# Fitting a nanobody to UPF0235 protein RSP_0800

How do you grip a surface where charged and greasy side chains lie side by side? This site on UPF0235 protein RSP_0800 mixes arginines and acidic residues with leucines, valines and glycines. Covering hydrocarbon is usually favorable, but stripping water from a charge has a cost unless a polar partner takes its place.

The target sequence is: MDEGPALADLARPGVPFAVRVTPRAARAKVELQEGVVRVHVTCVPEDGKANRAVTEALAKALGVAKSRLTLVRGATSRDKTFRLD

The starting nanobody is: EVQLLESGGGEVQPGGSLRLSCAASGFTFSDYFMHWYRQAPGKQREWVSTIGVAGSAHYASSVKGRFTISRDNAKNTLYLQMSSLRAEDTAVYYCAKIDFDEELDRLVDYWGQGTLVTVKP

The predicted pose of the binder on its target:
Amino acid sequence: MDEGPALADLARPGVPFAVRVTPRAARAKVELQEGVVRVHVTCVPEDGKANRAVTEALAKALGVAKSRLTLVRGATSRDKTFRLD
Amino acid sequence: EVQLLESGGGEVQPGGSLRLSCAASGFTFSDYFMHWYRQAPGKQREWVSTIGVAGSAHYASSVKGRFTISRDNAKNTLYLQMSSLRAEDTAVYYCAKIDFDEELDRLVDYWGQGTLVTVKP
Repeated sequence: MDEGPALADLARPGVPFAVRVTPRAARAKVELQEGVVRVHVTCVPEDGKANRAVTEALAKALGVAKSRLTLVRGATSRDKTFRLD
Repeated sequence: EVQLLESGGGEVQPGGSLRLSCAASGFTFSDYFMHWYRQAPGKQREWVSTIGVAGSAHYASSVKGRFTISRDNAKNTLYLQMSSLRAEDTAVYYCAKIDFDEELDRLVDYWGQGTLVTVKP
């Protein structure tokens, strides 16, 4: 799957979108897997560290500053929603 | 309550075309990614296509180039234009949305009843 430019076209500012997180991955990446944005992070599933890693990976994949992403729901869940501000 | 109602299925010859529709209600349609899935007899449900809120379209490799997903936010309707149909496309096709359920603290899928597409030999 193409993770970069295709992902940048998925989000609309102000509209939350769904994310599924896979912690302890061999490498960080973001992909669209079967209709859901999946974020792989290398860190352990400790909420604060994982959430920061997911935000960084999403920002890179979307080509936006990290400050433009807000974790809206699922702070302690592998299933999350983010909003592009 | 979320409701998704698929229509447009039927019987078609190989190489033929069909257009599926999904009428959506009970949620703000334009705010959600929308999806098509299908399930052939005896097989697990598989992903077919996704359209994002900004209109970008994504497809499974088995249907890319033959199927086109689209949406009409004014009519709360999702579409799947199927062309160059093959026997392996025979399946029940489902419209779906995915949303976060706060009580379960996880994503939950909402599905329609499905519409049957049969590609006869």

All structures and outcomes here are computed, so each verdict on binding is a prediction from a modeled interface, not a measurement. Numbering is sequential along each chain and follows no antibody scheme. Each step mutates the parent, the best design so far, whose binding loops are CDR1, CDR2 and CDR3.

## S30Y and V53M

S30 in CDR1 and V53 in CDR2 both make backbone hydrogen bonds to target R12, and V53 also rests against it. How does the S30Y, V53M variant fare against the parent?

It is predicted to fare far worse, and no reliable bound arrangement emerges. The larger side chains may crowd that target loop, though neither can be blamed alone.

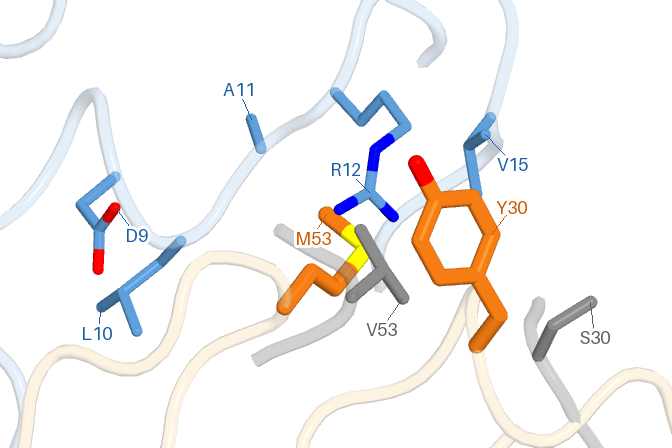
S30Y and V53M near target R12 and V15, with old side chains gray, new ones orange and target residues blue. Only one of the repeated predictions is pictured each time, with dashes for its possible hydrogen bonds; a bond that most other predictions lack is treated as absent in the text.

## V53L and D105N

V53 lies against target R12, while D105 in CDR3 hydrogen-bonds to target T76 and, through backbone, S77. What would you expect V53L with D105N to do to binding?

They probably strengthen it, the model says, and this variant becomes the parent. The hydrogen bonds survive and L53 also reaches target V15, although binder H58 leaves target A6. Leucine's longer reach may help, but so may removing a negative charge near target D79.

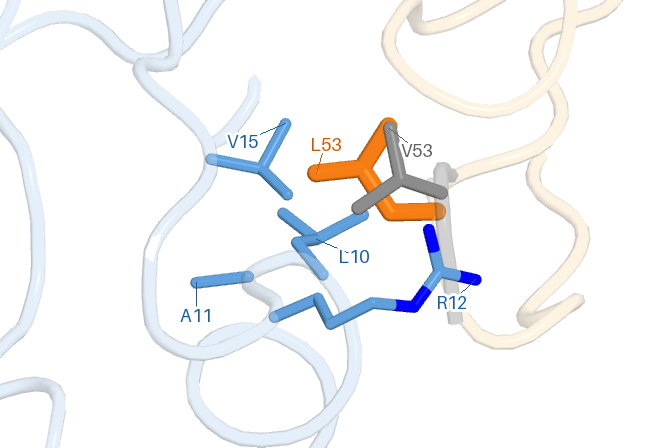
V53L beside target L10, A11, R12 and V15.

## S56T

S56 in CDR2 only grazes target D9 and L10. True or false: with S56T, the nanobody binds less well than the parent?

False; predicted binding is about the same, and the parent stays. T56 merely brushes target D9, so its extra methyl group probably finds little to cover.

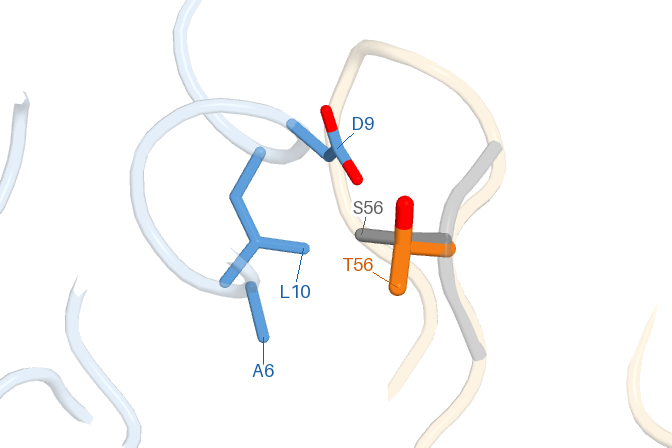
S56T near target A6, D9 and L10.

## T50H and L107N

T50 in CDR2 sits against target G35. L107 in CDR3 touches target A18, R20 and D79, with a backbone hydrogen bond to the last. Does T50H with L107N strengthen binding?

No, predicted binding gets far weaker, and the nanobody's placement becomes uncertain. Histidine may be too bulky, asparagine too polar, or both.

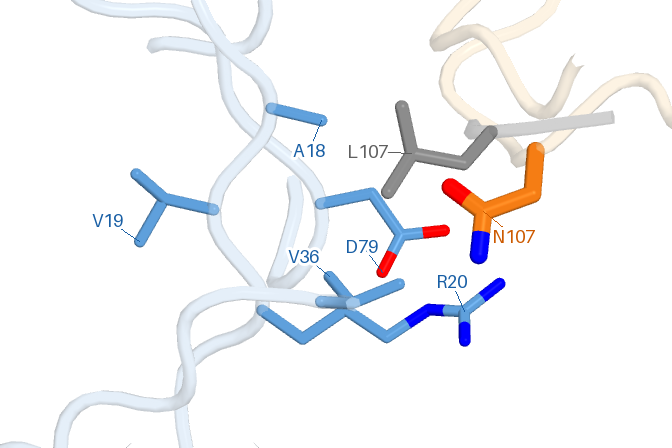
L107N laid onto the parent's pose, near target A18, R20 and D79.

## E102K and D109E

In CDR3, E102 forms a salt bridge with target R73, while D109 has no lasting partner on the target. A quick check on E102K with D109E: gain, loss, or wash?

A large predicted loss. K102 puts a positive charge beside target R73, and E109 remains unengaged. Binder F100 also loses target T81, and binder L107 loses target R20. Charge repulsion is the likeliest cause, though it is not tested alone.

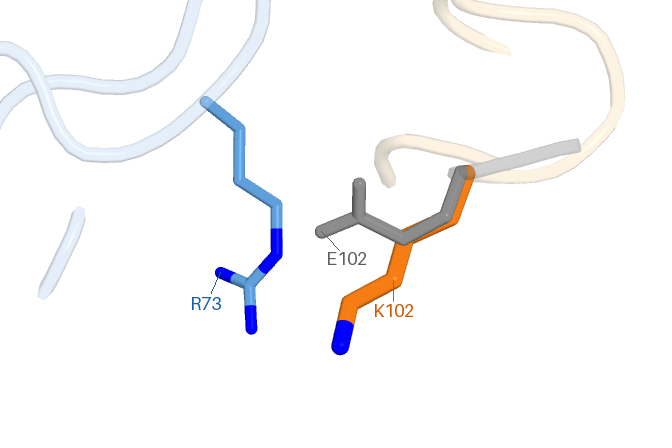
E102K beside target R73.

## L53R and F100N

L53 leans on target R12 and V15, and F100 in CDR3 spreads across target R73, G74, D79 and T81. How does the L53R, F100N variant compare with the parent?

It fares far worse in the prediction, yielding no trustworthy complex. Arginine could repel target R12, while asparagine gives up a broad aromatic face.

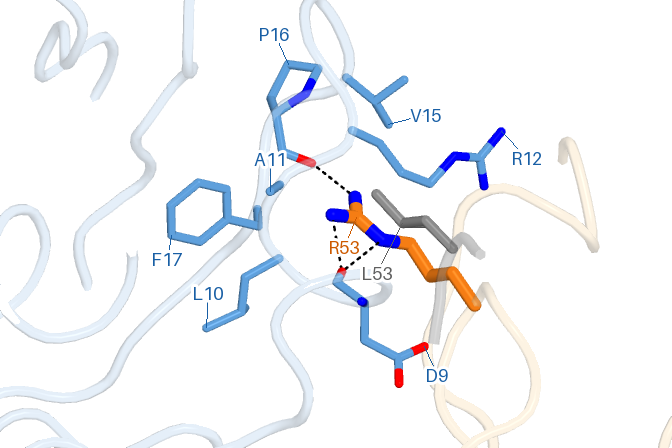
L53R among target D9, R12, V15 and F17.

## S56A

S56 sits at the fringe of target D9 and L10. What, if anything, should S56A do to binding?

Probably nothing: the prediction hardly moves, and the parent is kept. A56 settles against target D9, suggesting that the serine hydroxyl is dispensable in this parent.

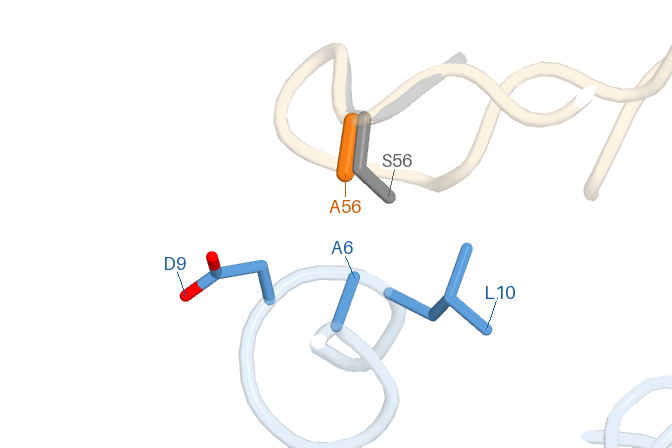
S56A near target A6, D9 and L10.

## F100W and E102D

F100 covers target R73, G74, D79 and T81, and E102 pairs with that same arginine. True or false: F100W with E102D weakens binding?

False; the variant is predicted to bind about as well, and the parent stays. W100 adds target K80 and D102 keeps the salt bridge, but D102 no longer nestles against target R73, and binder N105 loses its hydrogen bond to target T76. Gains and losses may cancel.

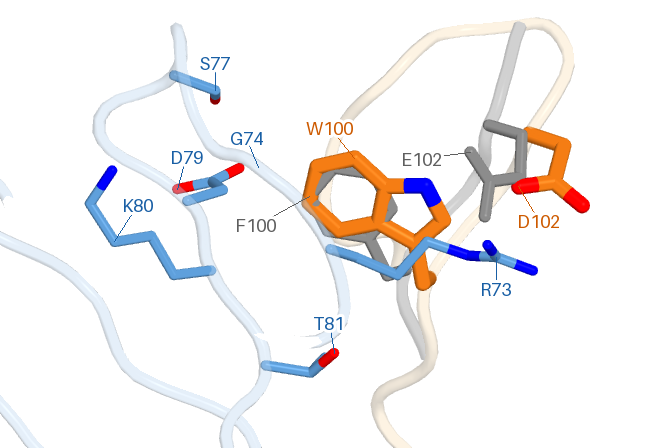
F100W and E102D with target R73, G74, D79, K80 and T81.

## A54W and L107N

A54 in CDR2 skims target D9, while L107 lies on target A18, R20 and D79. Does A54W with L107N strengthen binding?

No, computed binding is far weaker, with no dependable structure to inspect. Both variants containing L107N do badly, which casts suspicion on it, although each also adds bulk elsewhere.

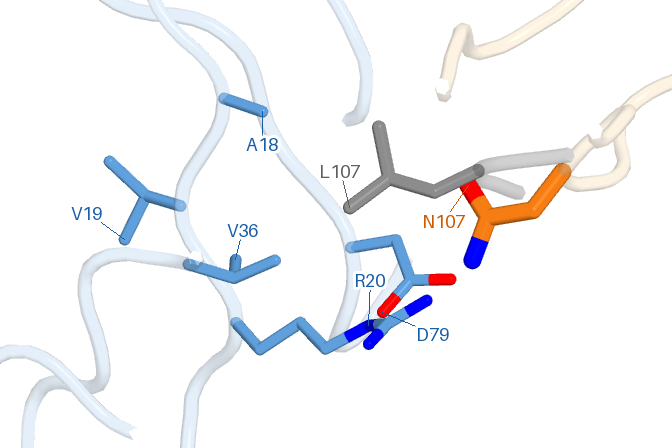
L107N overlaid on the parent's pose, beside target A18, R20, V36 and D79.

## L107V

L107V shortens the side chain that meets target A18, R20 and D79 while keeping it hydrophobic. Gain, loss, or wash?

A large predicted loss, and the model cannot place the nanobody with confidence. This lone mutation shows that greasiness is not enough here. Valine branches right beside the backbone and probably lacks leucine's reach and shape.

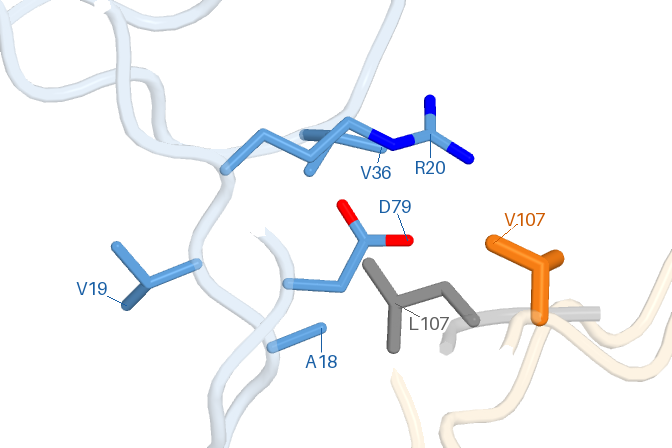
L107V laid onto the parent's pose, near target A18, R20 and D79.

## E102Q

E102 holds target R73 through a salt bridge, and E102Q keeps its size while removing its charge. How does this variant fare?

It is predicted to fare worse. Q102 still touches target R73, but the salt bridge is gone, as are the contacts of binder F100 with target T81 and binder L107 with target R20. Together with the lysine and aspartate variants, this suggests that negative charge is what matters.

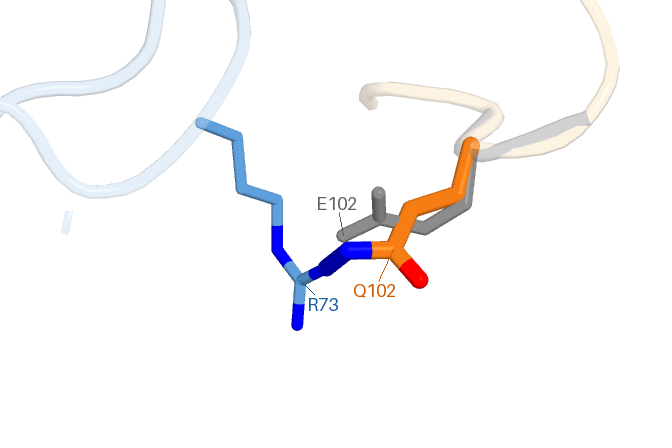
E102Q beside target R73.

## D31W and T50K

D31 in CDR1 touches target V15, and T50 abuts target G35. What would you expect from D31W with T50K?

Much weaker binding is predicted, and the bound geometry is unresolved. Lysine may bury a charge in a tight space, or tryptophan may not fit; this step cannot separate the two.

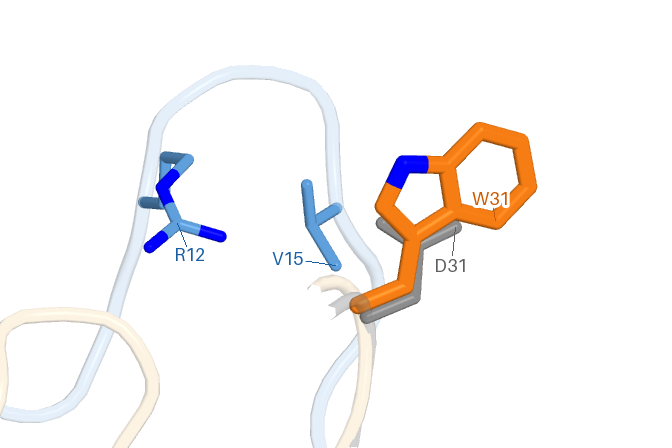
D31W overlaid on the parent's pose, near target R12 and V15.

## D31N and D109Y

D31 rests on target V15, while D109 makes no consistent contact. True or false: with D31N and D109Y, the nanobody no longer binds as well as the parent?

False; it is predicted to bind better, and both mutations carry forward. N31 keeps target V15, and Y109 grazes target V36. Binder F33 gains target L32 and V37, and binder L53 gains target D9, while binder R106 and L107 loosen from target D79 and R20, respectively. Shedding charges near valines may help, but the credit cannot be divided.

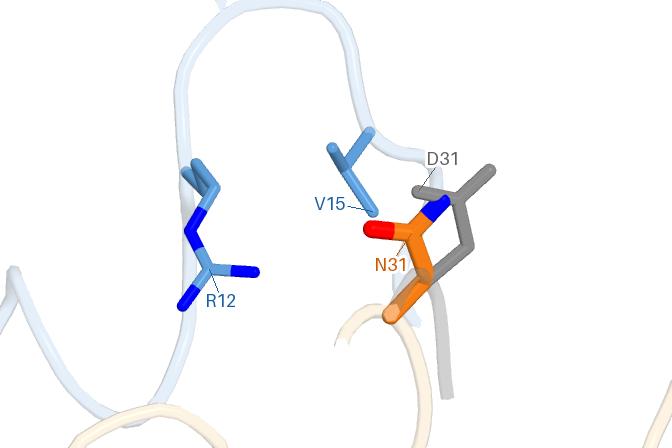
D31N near target R12 and V15.

## T50L

T50 lies against target G35, a residue with no side chain. Does T50L strengthen binding?

No, modeled binding gets weaker. L50 reaches target L32, and binder W47 and L53 gain contacts, but binder F33 loses target D9, L32 and V37. The larger residue seems to win its contact at the expense of that aromatic neighbor.

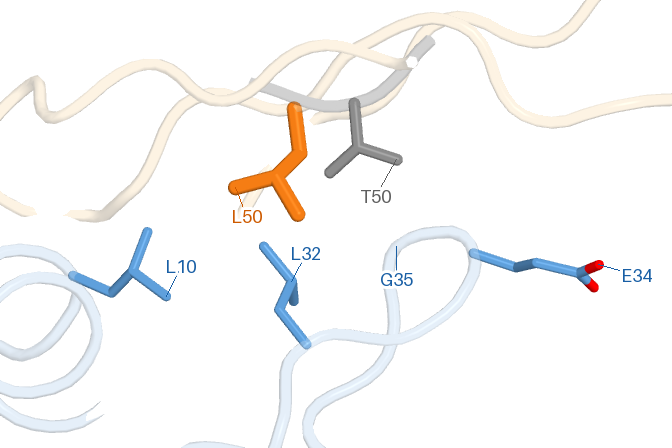
T50L with target L10, L32, E34 and G35.

## F33N and F100N

F33 in CDR1 contacts target D9, L10, L32 and V37, while F100 covers target R73, G74, D79 and T81. F33N with F100N: gain, loss, or wash?

A large computed loss. N33 touches target L10 and hydrogen-bonds to its backbone, and N100 bonds to target T81. Further hydrogen bonds appear elsewhere, while binder T50 and L53 lose contacts. The new bonds apparently cannot replace the two rings, perhaps because polar groups already bond well with water.

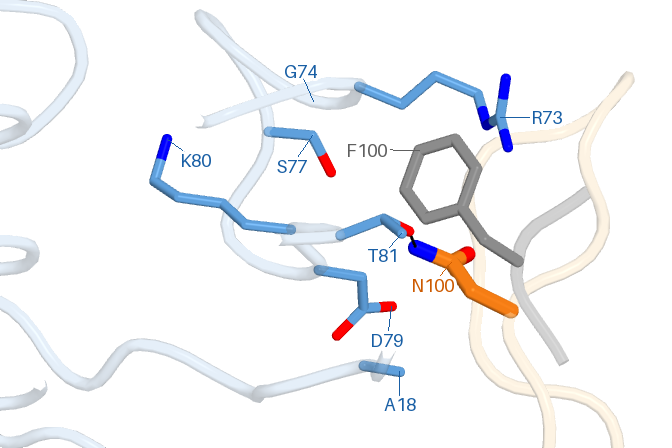
F100N among target R73, G74, D79 and T81.

## G52L

G52 in CDR2 makes only glancing contact with target D9. How does G52L fare against the parent?

It is predicted to fare better and becomes the new parent. L52 presses against target D9 and L32, both of which binder F33 gives up. Leucine probably fills space that glycine leaves empty, and here the gain belongs to one mutation.

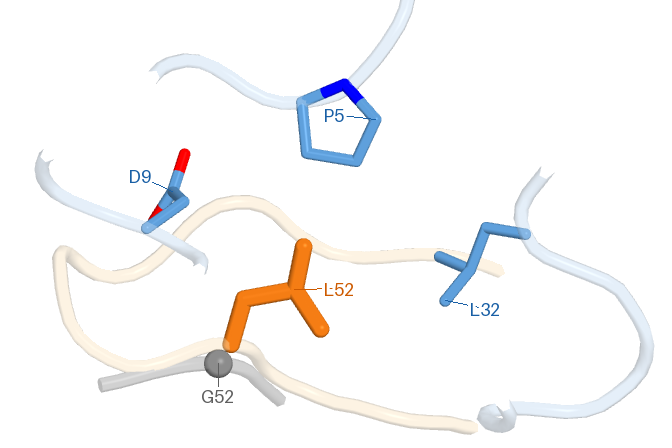
G52L beside target P5, D9 and L32.

## T50Y and L53W

T50 meets target G35. L53 now runs along target D9 through R12, sharing a backbone-to-backbone hydrogen bond with that aspartate. What should T50Y with L53W do to binding?

They are predicted to weaken it greatly. Y50 adds target L32 and E34, and W53 reaches target V15 and F17. However, binder A54 and S56 lose backbone hydrogen bonds to target D9, and binder F33 loses target V37. The rings may wedge CDR2 out of position.

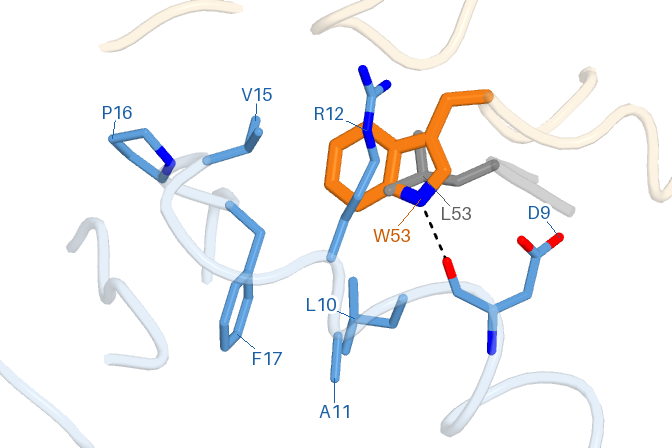
L53W among target D9, L10, R12, V15 and F17.

## I98Y and R106E

In CDR3, I98 brushes target V36, and R106 lightly meets target S77 and D79. True or false: I98Y with R106E weakens binding?

False; predicted binding is about equal, so the parent stays. Y98 lies against target G35 and V36 and hydrogen-bonds to the glycine's backbone. E106, however, brings negative charge near target D79, while binder L53 loses target D9 and binder F100 loses target T81. These effects may offset each other.

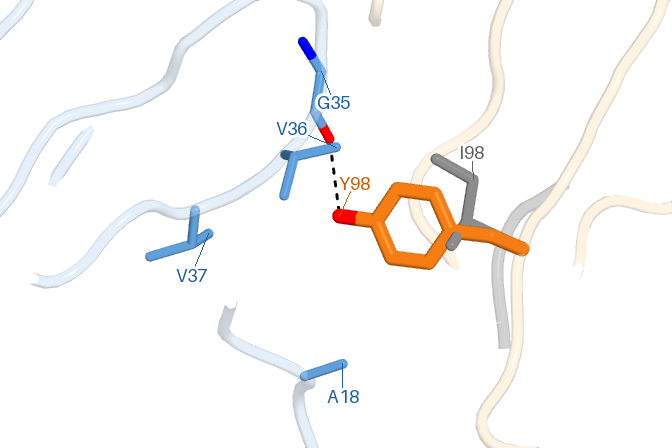
I98Y near target A18, G35, V36 and V37.

## L52V and L107I

L52 contacts target D9 and L32, while L107 rests on target A18 and D79. Does L52V with L107I strengthen binding?

No, predicted binding gets weaker. V52 trades target L32 for L10, and I107 trades target A18 for R20 and V36. Binder L53 and A54 also lose backbone hydrogen bonds to target D9. Branching next to the backbone may spoil the fit at either position.

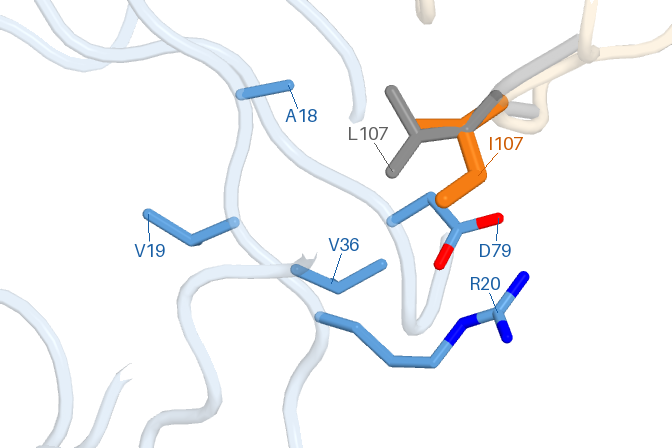
L107I with target A18, R20, V36 and D79.

## What this target wants

The best design carries D31N, G52L, V53L, D105N and D109Y, and is predicted to bind far better than the starting nanobody.

Its sequence is: EVQLLESGGGEVQPGGSLRLSCAASGFTFSNYFMHWYRQAPGKQREWVSTILLAGSAHYASSVKGRFTISRDNAKNTLYLQMSSLRAEDTAVYYCAKIDFDEELNRLVYYWGQGTLVTVKP

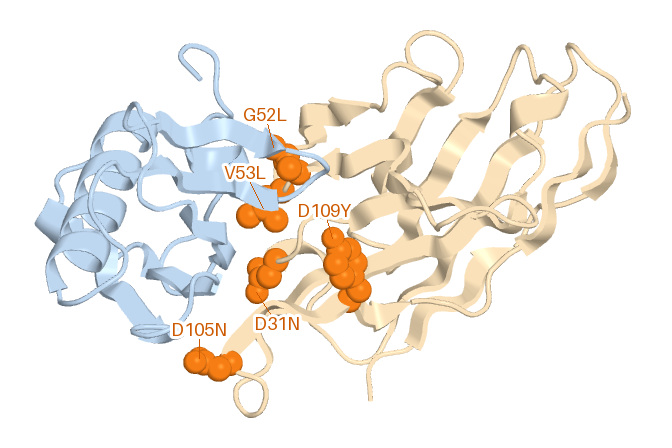
The final complex, with the target pale blue, the binder pale orange and side chains that differ from the start as orange spheres.

In CDR3, the predictions favor an acidic residue at 102 facing target R73, an aromatic ring at 100 beside it, and leucine at 107 against target A18 and D79. Binder N105 supplies hydrogen bonds to target T76 and S77.

In CDR2, they favor leucines at 52 and 53 against target L32 and the stretch from target D9 to R12, with the loop's backbone bonded to target D9. Nearby, a compact threonine at binder position 50 suits target G35, and binder F33 covers target L10 and V37. Neutral residues at binder positions 31 and 109 are favored as a pair, while 56 tolerates the small substitutions tried.

The predictions argue against bulk at binder position 50, neutralizing or reversing the charge at 102, replacing the leucine at 107, and trading both contacting phenylalanines for small polar residues. A larger side chain looks most promising where it fills a gap and leaves the loop's backbone hydrogen bonds in place.